The target is a bacterial cytidine deaminase: MSFKQLTELAQSKLRAKQTSGFISCGQVSAAIETVDGNQYVGVCIDTPSSLGICAERNAAGNMITEGEFQIVKLVALKGEKTVLPCGVCREFLLQLHPENGEIEILQNIDGTTIKLKQLMPQWRE

The starting binder is an antibody Fv: VH: QVQLQQSGAELARPGASVKLSCKATGYTFTNYFMQWVKQRPGQGMEWIGAILADEDYTRYTQKFKGKATLTADKSSSTAFMQLRSLASEDSAVYYCAREDVGKTSSASQYWGQGTTLTVSS VL: QAVVTQESALTTSPGETVTLTCRSSTGALGSHADVNWVQEKPDHLFTGLIGGNNKRNPGVPARFSGSLIGDKAALTITGAQTEDEAIYFCALATIKEDVFGGGTKLTVL

Backbone model:
């Protein structure tokens, strides 16, 4: 199945907001699909004191709360473009489940994908 | 009980604009995309674009950028399509159809009845 | 821009199995696009039948099934009925846009 539905889910939550003078959220939205076909979404939370969470880890937190750990698809959006997970999110997702190196990540809105393991070569060889 | 009720037939002259409507009932309007499709006799169907009413997020096929403008009114659960600079090739039947978001998305199950637009001088 | 090709017309009989096909000019299906199937009956009555290549919408009869076969998408009607006489469109649904085929007129005699 293509990334169309998952991208639309991420787009539906892409909404930048200020919560206070310290915190902004929603500049990045991420959606993930699990091996069981369930989907989760999360938005980024930015703070001046590094207390925040990336959209990908926020989405994964929702998934973990429901007892799922294995992801098959991931998309993250900022504005009109896809973005790849940061190094912290790559490490987190790889540790989360032994098969998560196989996560397909949407690299371009045209449908081009890359696997998470290709973004972290020789991870824990 | 999902229903999409489209506005009535339109007759317009070249160069004019028209605004077609699609009123949704039986579901939470802001939770779904509304897509728009053009059908000319003998020409099959062309996808125009889609709108998600919650944030007025829109997508258009390149051909219809600048021709069609999709909007929505959440209070009346109504989607609109404005067509500008009408020409004879804009004569068609126009449909709205509901599109799901997320894992339960499938082919648009629910379609409006169509609005016939005739552009003539 | 993809061109989506369907048979222009097919004829079948009640009780027969018939397969309608859908092909994209841009190549492989499933990795870059999902295939949807829509039925048009007289007086512009449209119903979405199959989404996501093979998922039947609620209320669609079980005789309708969707699949990907090689480089084509297929809509199979197992045990066609006279009320299945209609025009059937496939649509390639991508992240950016949908592209419809020209439609197949199915006649059931």
């Amino acid at each position: 199945m293509s990334f169309k539905q998952l991208t639309e889910l991420a787009q539906s939550k892409l909404r930048a907001k200020q919560t206070s003078g310290f915190i902004s959220c929603g500049q990045v939205s991420a959606a993930i699909e699990t091996v069981d076909g369930n989907q989760y979404v999360g938005v980024c939370i930015d703070t001046p004191s590094s207390l925040g969470i990336c959209a990908e880890r926020n989405a994964a937190g929702n998934m973990i709360t429901e007892g799922e750990f294995q992801i098959v698809k991931l998309v993250a959006l900022k504005g009109e473009k896809t973005v790849l997970p940061c190094g912290v999110c790559r490490e987190f997702l790889l540790q989360l489940h032994p098969e998560n190196g196989e996560i397909e990540i949407l690299q371009n809105i045209d449908g081009t994908t890359i696997k998470l393991k290709q973004l972290m070569p020789q991870w824990r060889e | 009980q999902v229903q999409l009720q489209q506005s009535g037939a339109e007759l317009a002259r070249p160069g004019a604009s028209v605004k077609l409507s699609c009123k949704a009932t039986g579901y939470t309007f802001t939770n779904y995309f509304m897509q728009w499709v053009k059908q000319r006799p003998g020409q099959g169907m062309e996808w125009i674009g889609a709108i998600l009413a919650d944030e007025d997020y829109t997508r258009y096929t390149q051909k219809f950028k600048g021709k069609a403008t999709l909007t929505a009114d959440k209070s009346s659960s109504t989607a609109f399509m404005q067509l500008r600079s009408l020409a004879s090739e804009d004569s068609a039947v126009y449909y709205c159809a509901r599109e799901d978001v997320g894992k339960t998305s499938s082919a648009s199950q629910y379609w409006g009845q169509g609005t016939t637009l005739t552009v003539s001088s | 821009q993809a061109v989506v090709t369907q048979e222009s017309a097919l004829t079948t009989s009640p009780g027969e199995t018939v397969t309608l096909t859908c092909r994209s000019s841009t190549g492989a299906l499933g990795s870059h696009a999902d295939v949807n199937w829509v039925q048009e009956k007289p007086d512009h009555l449209f119903t979405g039948l199959i989404g996501g290549n093979n998922k039947r919408n609620p209320g669609v009869p079980a005789r309708f099934s969707g699949s990907l076969i090689g480089d084509k998408a297929a809509l199979t009607i197992t045990g066609a009925q006279t009320e299945d006489e209609a025009i059937y469109f496939c649509a390639l649904a991508t992240i950016k846009e949908d592209v419809f085929g020209g439609g197949t007129k199915l006649t059931v005699l």

The site centers on the target's first helix, Phe3 to Lys13, together with the N-terminus, the loop carrying Arg15, a strand at Gln39 and a patch around Leu106 and Ile109. Binder residues take H: or L: for the heavy or light chain, while target residues have no prefix. Numbering is sequential along each chain rather than following an antibody scheme.

Nothing here is measured: every structure and outcome is a prediction. Each trial modifies the best design so far, called the parent sequence.

Which way does affinity move with L:p.Ala93Leu and L:p.Ile95Val? Sharply downward, the prediction says. In the parent sequence, both CDR-L3 residues rest against Lys4, and L:Ile95 also reaches Phe3, Thr7, Leu106 and Ile109. The variant cannot be placed reliably on the target. Leucine may crowd the helix, or valine may underfill a largely hydrophobic patch, but the two effects cannot be separated. Both changes are dropped.

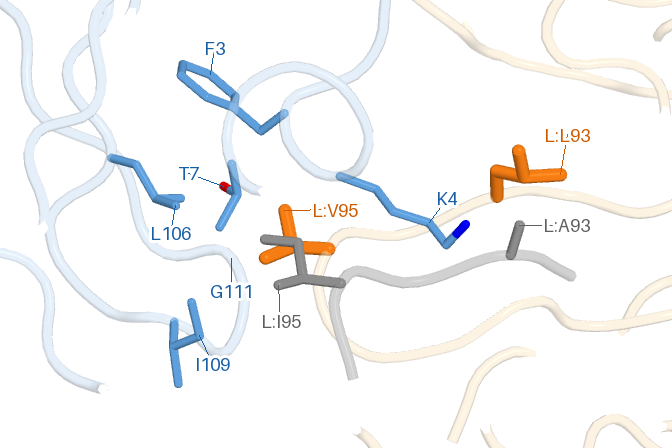
L:p.Ile95Val and L:p.Ala93Leu near Phe3, Lys4 and Ile109, with old side chains gray, new ones orange and target residues blue. In every panel, a dashed line is a polar contact in that particular model; the text counts only contacts that most of the models share.

True or false: with H:p.Phe33Arg and L:p.Ala93Asn, the binder falls behind the parent sequence? True; predicted binding is far weaker, and neither is kept. H:Phe33 in CDR-H1 originally lies against Glu8, and L:Ala93 against Lys4. Arginine could in principle pair with Glu8, yet no dependable binding arrangement emerges. Perhaps one or both positions need nonpolar packing, even beside charged residues.

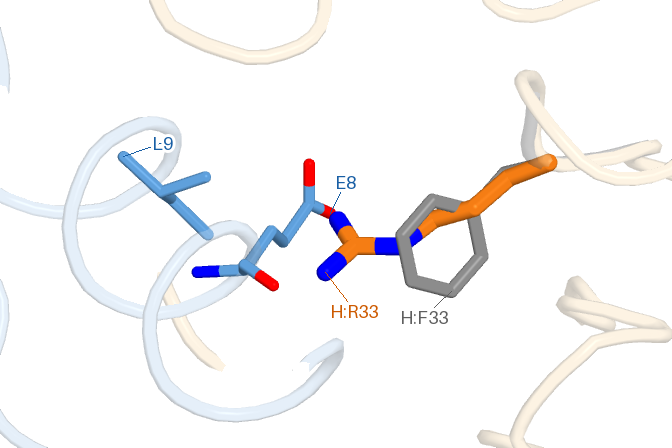
H:p.Phe33Arg near Glu8 and Leu9, overlaid on the earlier design's pose.

Should we worry about H:p.Gly102Tyr with L:p.Asp34Arg? Yes, binding is predicted to worsen greatly, so both are discarded. H:Gly102 in CDR-H3 only grazes Gln5 and Gln39, whereas L:Asp34 in CDR-L1 hydrogen-bonds to Ser2's backbone and side chain. The variant's placement is uncertain. A long, positive arginine probably cannot reproduce those bonds, though replacing a flexible glycine could also hurt.

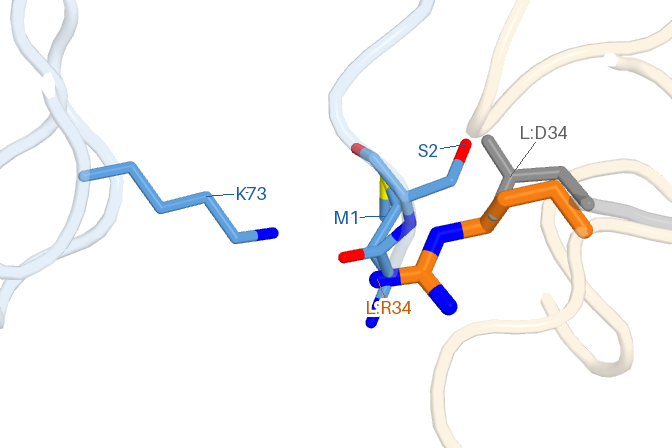
L:p.Asp34Arg near Met1, Ser2 and Lys73, overlaid on the earlier design's pose.

Is it correct that H:p.Ser105Tyr with L:p.Gly30Ala outperforms the parent sequence? No, predicted performance is on par, and neither carries forward. In CDR-H3, H:Ser105 touches Gln5 and makes a backbone hydrogen bond to it. Tyrosine hardly reaches Gln5, but H:Thr104 gains a backbone bond there, which may compensate. In CDR-L1, glycine brushes Met1 and Ser2, and alanine only Ser2.

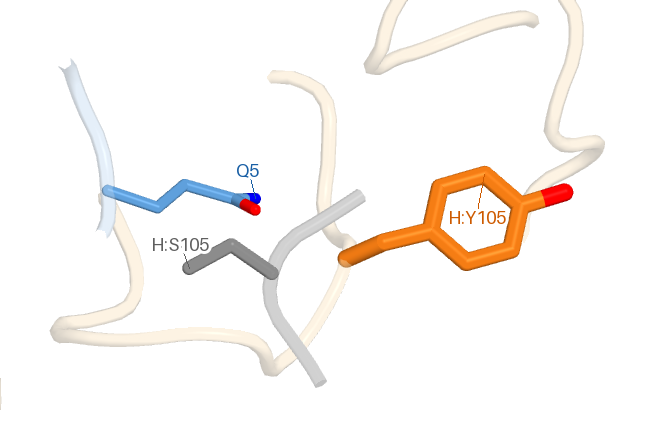
H:p.Ser105Tyr beside Gln5.

Does the H:p.Lys103Leu variant bind more tightly than the parent sequence? No, modelled binding is weaker, so lysine stays. This CDR-H3 residue lies against Gln39 and hydrogen-bonds to it through the backbone. With leucine, the contacts cannot be read with confidence. Since leucine offers the same backbone groups, lysine's reach or polarity may help position the loop.

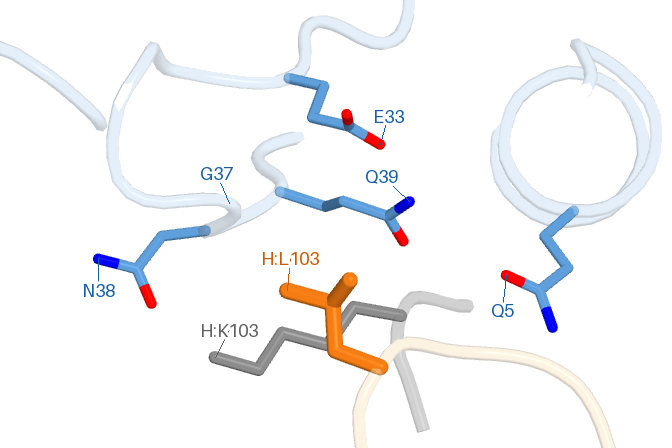
H:p.Lys103Leu near Glu33, Gly37, Asn38 and Gln39.

Where does affinity go with H:p.Tyr57Thr? Nowhere much, by prediction, so the parent sequence stands. Both tyrosine and threonine at this CDR-H2 position sit against Gln11, suggesting that this contact needs no aromatic ring. Elsewhere, H:Thr104 gains a backbone bond to Gln5 and L:Asp34 meets Met1, without a net benefit.

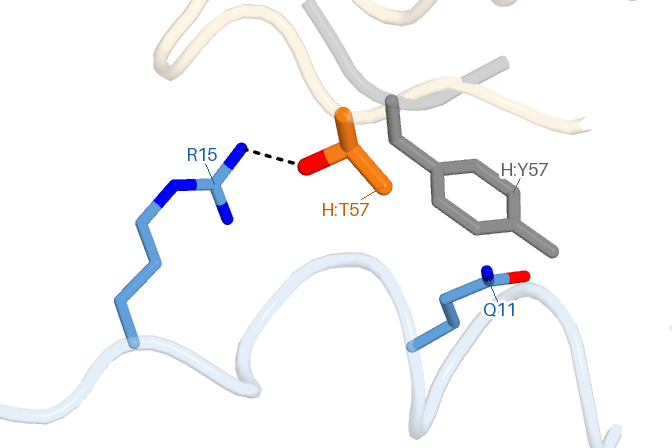
H:p.Tyr57Thr near Gln11 and Arg15.

True or false: H:p.Asp100Tyr weakens binding? False; it is predicted to bind about as well, and is not adopted. Either side chain at this CDR-H3 position only skims Glu8, which may explain the tolerance. H:Val101 loses its Glu8 contact and H:Ser105 its backbone bond to Gln5, apparently at little cost.

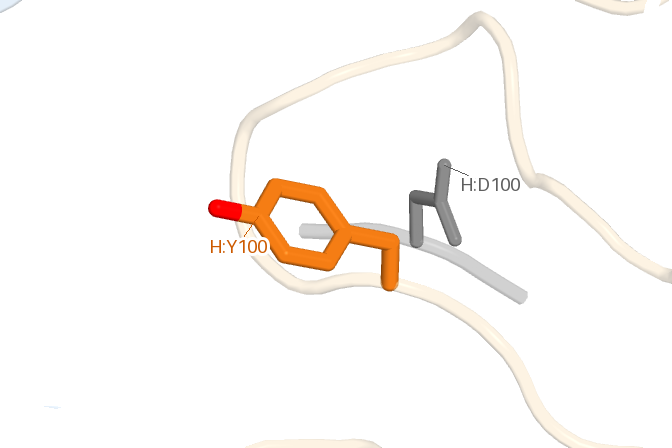
H:p.Asp100Tyr, with no target residue close enough to draw.

Is L:p.Asp34Thr any cause for concern? Yes, binding is expected to be far worse, so aspartate remains. The change removes the carboxylate that bonds to Ser2, and the model finds no convincing fit. Threonine is polar but uncharged and branched. Tested alone, it suggests that the target's N-terminus favors aspartate's charge or geometry, consistent with the earlier arginine trial.

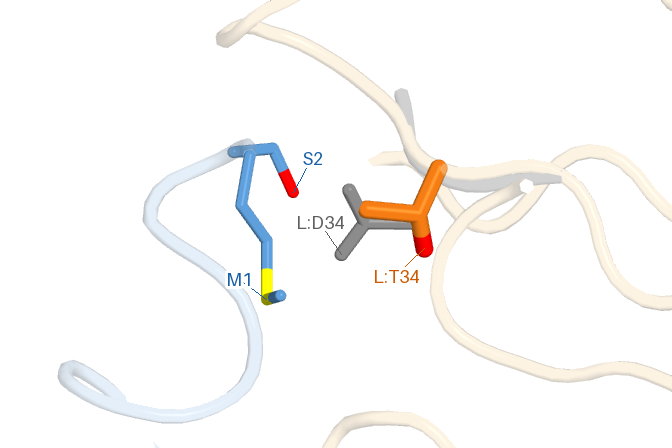
L:p.Asp34Thr near Met1 and Ser2, overlaid on the earlier design's pose.

Is it fair to say that L:p.Ser31Lys outperforms the parent sequence? It is; predicted binding improves, and the change carries forward. Serine in CDR-L1 grazes Ser2, while lysine grazes Ser2 and Phe3, hardly enough to explain the gain. However, neighboring L:Gly30 acquires a backbone-to-backbone hydrogen bond with Ser2, so the benefit may come from how the loop settles.

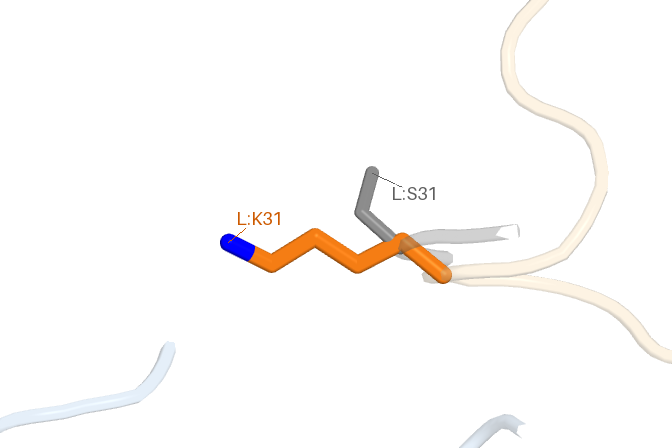
L:p.Ser31Lys, with no target residue within drawing range.

Does H:p.Asp100Glu give tighter binding than this new parent sequence? No, computed binding is essentially unchanged, and aspartate stays. The longer acid still makes only glancing contact with Glu8, while H:Lys103 loses its backbone bond to Gln39. With aspartate, tyrosine and glutamate all tolerated, this side chain seems to contribute little.

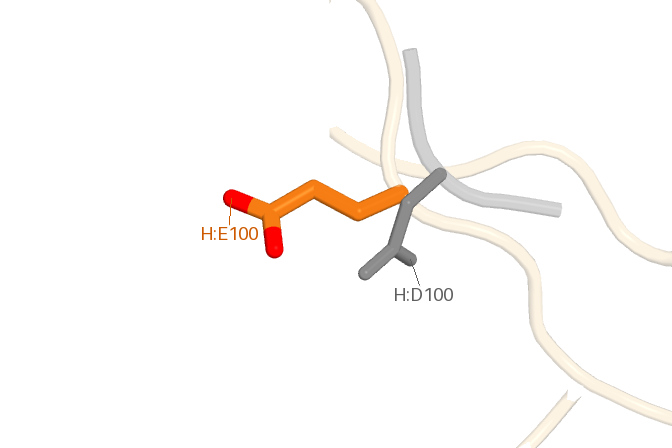
H:p.Asp100Glu, with no target residue near enough to show.

In which direction does L:p.His32Tyr move affinity? Upward, according to the prediction, and it joins the parent sequence. Histidine in CDR-L1 has only faint contacts with Ser2, Asp110 and Gly111. Tyrosine settles against Gly111, and L:Asp34 gains contact with Met1. Glycine leaves its backbone accessible, which plausibly suits the larger ring.

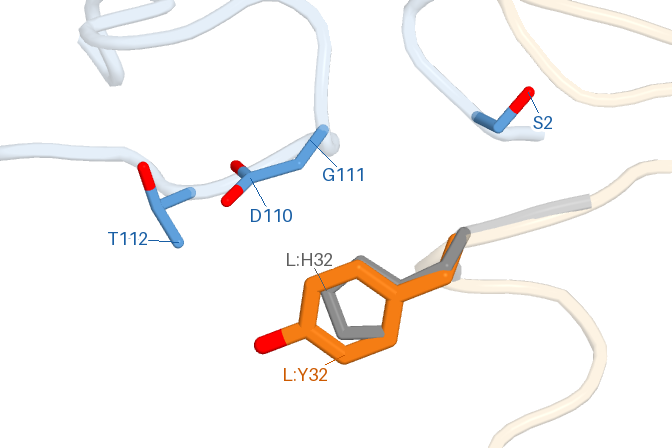
L:p.His32Tyr near Ser2, Asp110, Gly111 and Thr112.

True or false: with L:p.Thr94Leu, the binder no longer matches the parent sequence? True; it is predicted to bind far less well, so threonine stays. This CDR-L3 residue scarcely touches Lys4, yet the leucine variant has no trustworthy placement. That slight contact does not explain the loss. A small polar residue may be needed to shape the loop.

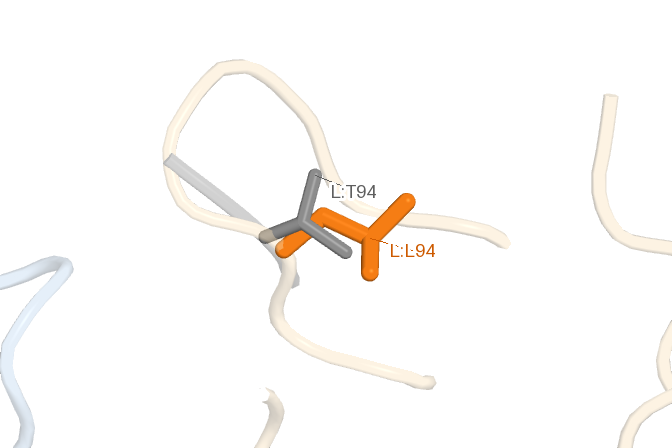
L:p.Thr94Leu, with no target residue close enough to appear.

Should H:p.Tyr57Arg with L:p.Ile95Phe worry us? Yes, modelled binding deteriorates greatly, and both are rejected. In the current parent sequence, H:Tyr57 meets Gln11 and Glu80, while L:Ile95 nestles among Phe3, Lys4, Thr7, Leu106 and Ile109. The new contacts are too uncertain to interpret. Phenylalanine may overfill that patch, but arginine could also be responsible.

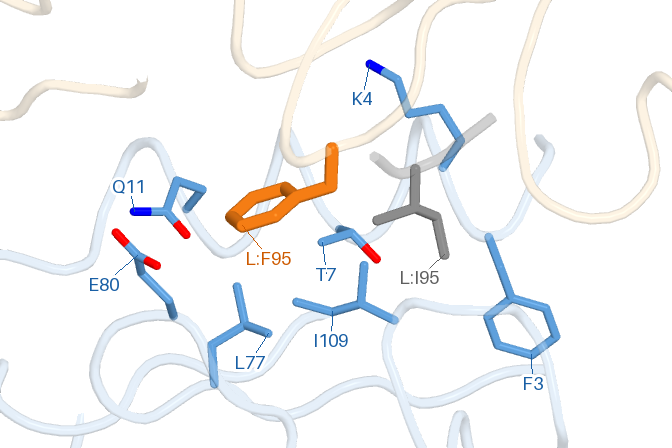
L:p.Ile95Phe near Phe3, Lys4, Thr7 and Ile109.

Is it correct that H:p.Leu52Phe with H:p.Glu55Asn outperforms the parent sequence? Correct, by a large predicted margin, and both CDR-H2 changes are kept. Phenylalanine rests on Ser12, as leucine does. H:Glu55 lies against Arg15 and forms a salt bridge with it, whereas asparagine hydrogen-bonds to the backbone of Gln11, Ser12 and Leu14. Its amide can donate hydrogen bonds, which probably suits the exposed carbonyls at the helix end. H:Tyr57 also gains contact with Leu14 and H:Arg59 bonds to Gln11, while L:Ile95 loses contact with Lys4. Neither change is tested alone, so the credit belongs to the pair.

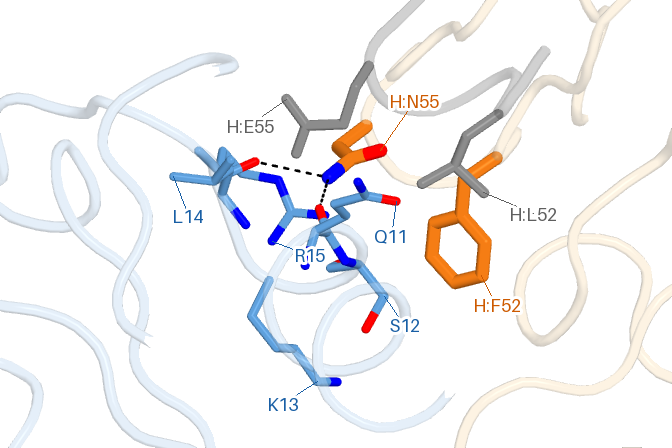
H:p.Glu55Asn and H:p.Leu52Phe beside the stretch from Gln11 to Arg15.

The best design combines L:p.Ser31Lys, L:p.His32Tyr, H:p.Leu52Phe and H:p.Glu55Asn. It has a confidently modelled interface and is predicted to bind far better than the start.

Its sequence is: VH: QVQLQQSGAELARPGASVKLSCKATGYTFTNYFMQWVKQRPGQGMEWIGAIFADNDYTRYTQKFKGKATLTADKSSSTAFMQLRSLASEDSAVYYCAREDVGKTSSASQYWGQGTTLTVSS VL: QAVVTQESALTTSPGETVTLTCRSSTGALGKYADVNWVQEKPDHLFTGLIGGNNKRNPGVPARFSGSLIGDKAALTITGAQTEDEAIYFCALATIKEDVFGGGTKLTVL

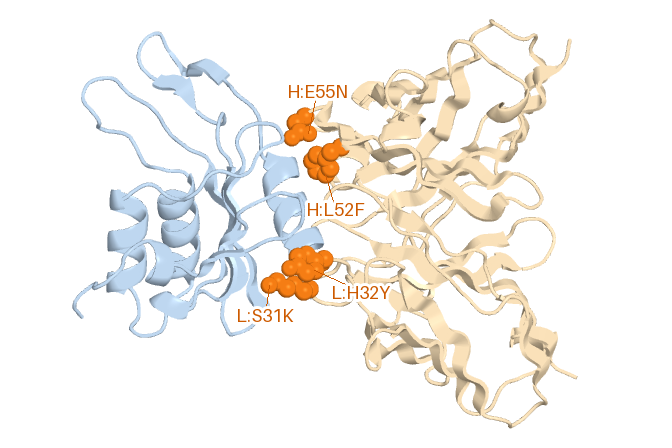
The final complex, with the target pale blue, the binder pale orange and side chains that differ from the start as orange spheres.

For this target, the predictions favor a binder that holds both ends of the first helix. At the far end, they favor aromatic H:Phe52 together with the amide of H:Asn55, beside acidic H:Asp54 pairing with Arg15. Along the helix, H:Phe33 and H:Val101 supply packing, while H:Arg59 pairs with Glu8 and L:Asp98 with Lys4. Off to the side, lysine is preferred to leucine at H:103, against Gln39.

Around the N-terminus, the predictions favor the carboxylate of L:Asp34 at Ser2, lysine at L:31, the ring of L:Tyr32 on Gly111 and branched, hydrophobic L:Ile95 against Phe3, Leu106 and Ile109. They argue against replacing L:Asp34 or putting leucine at L:94. Changes at H:Phe33, L:Ala93 and L:Ile95 also look risky, though that evidence comes only from paired changes.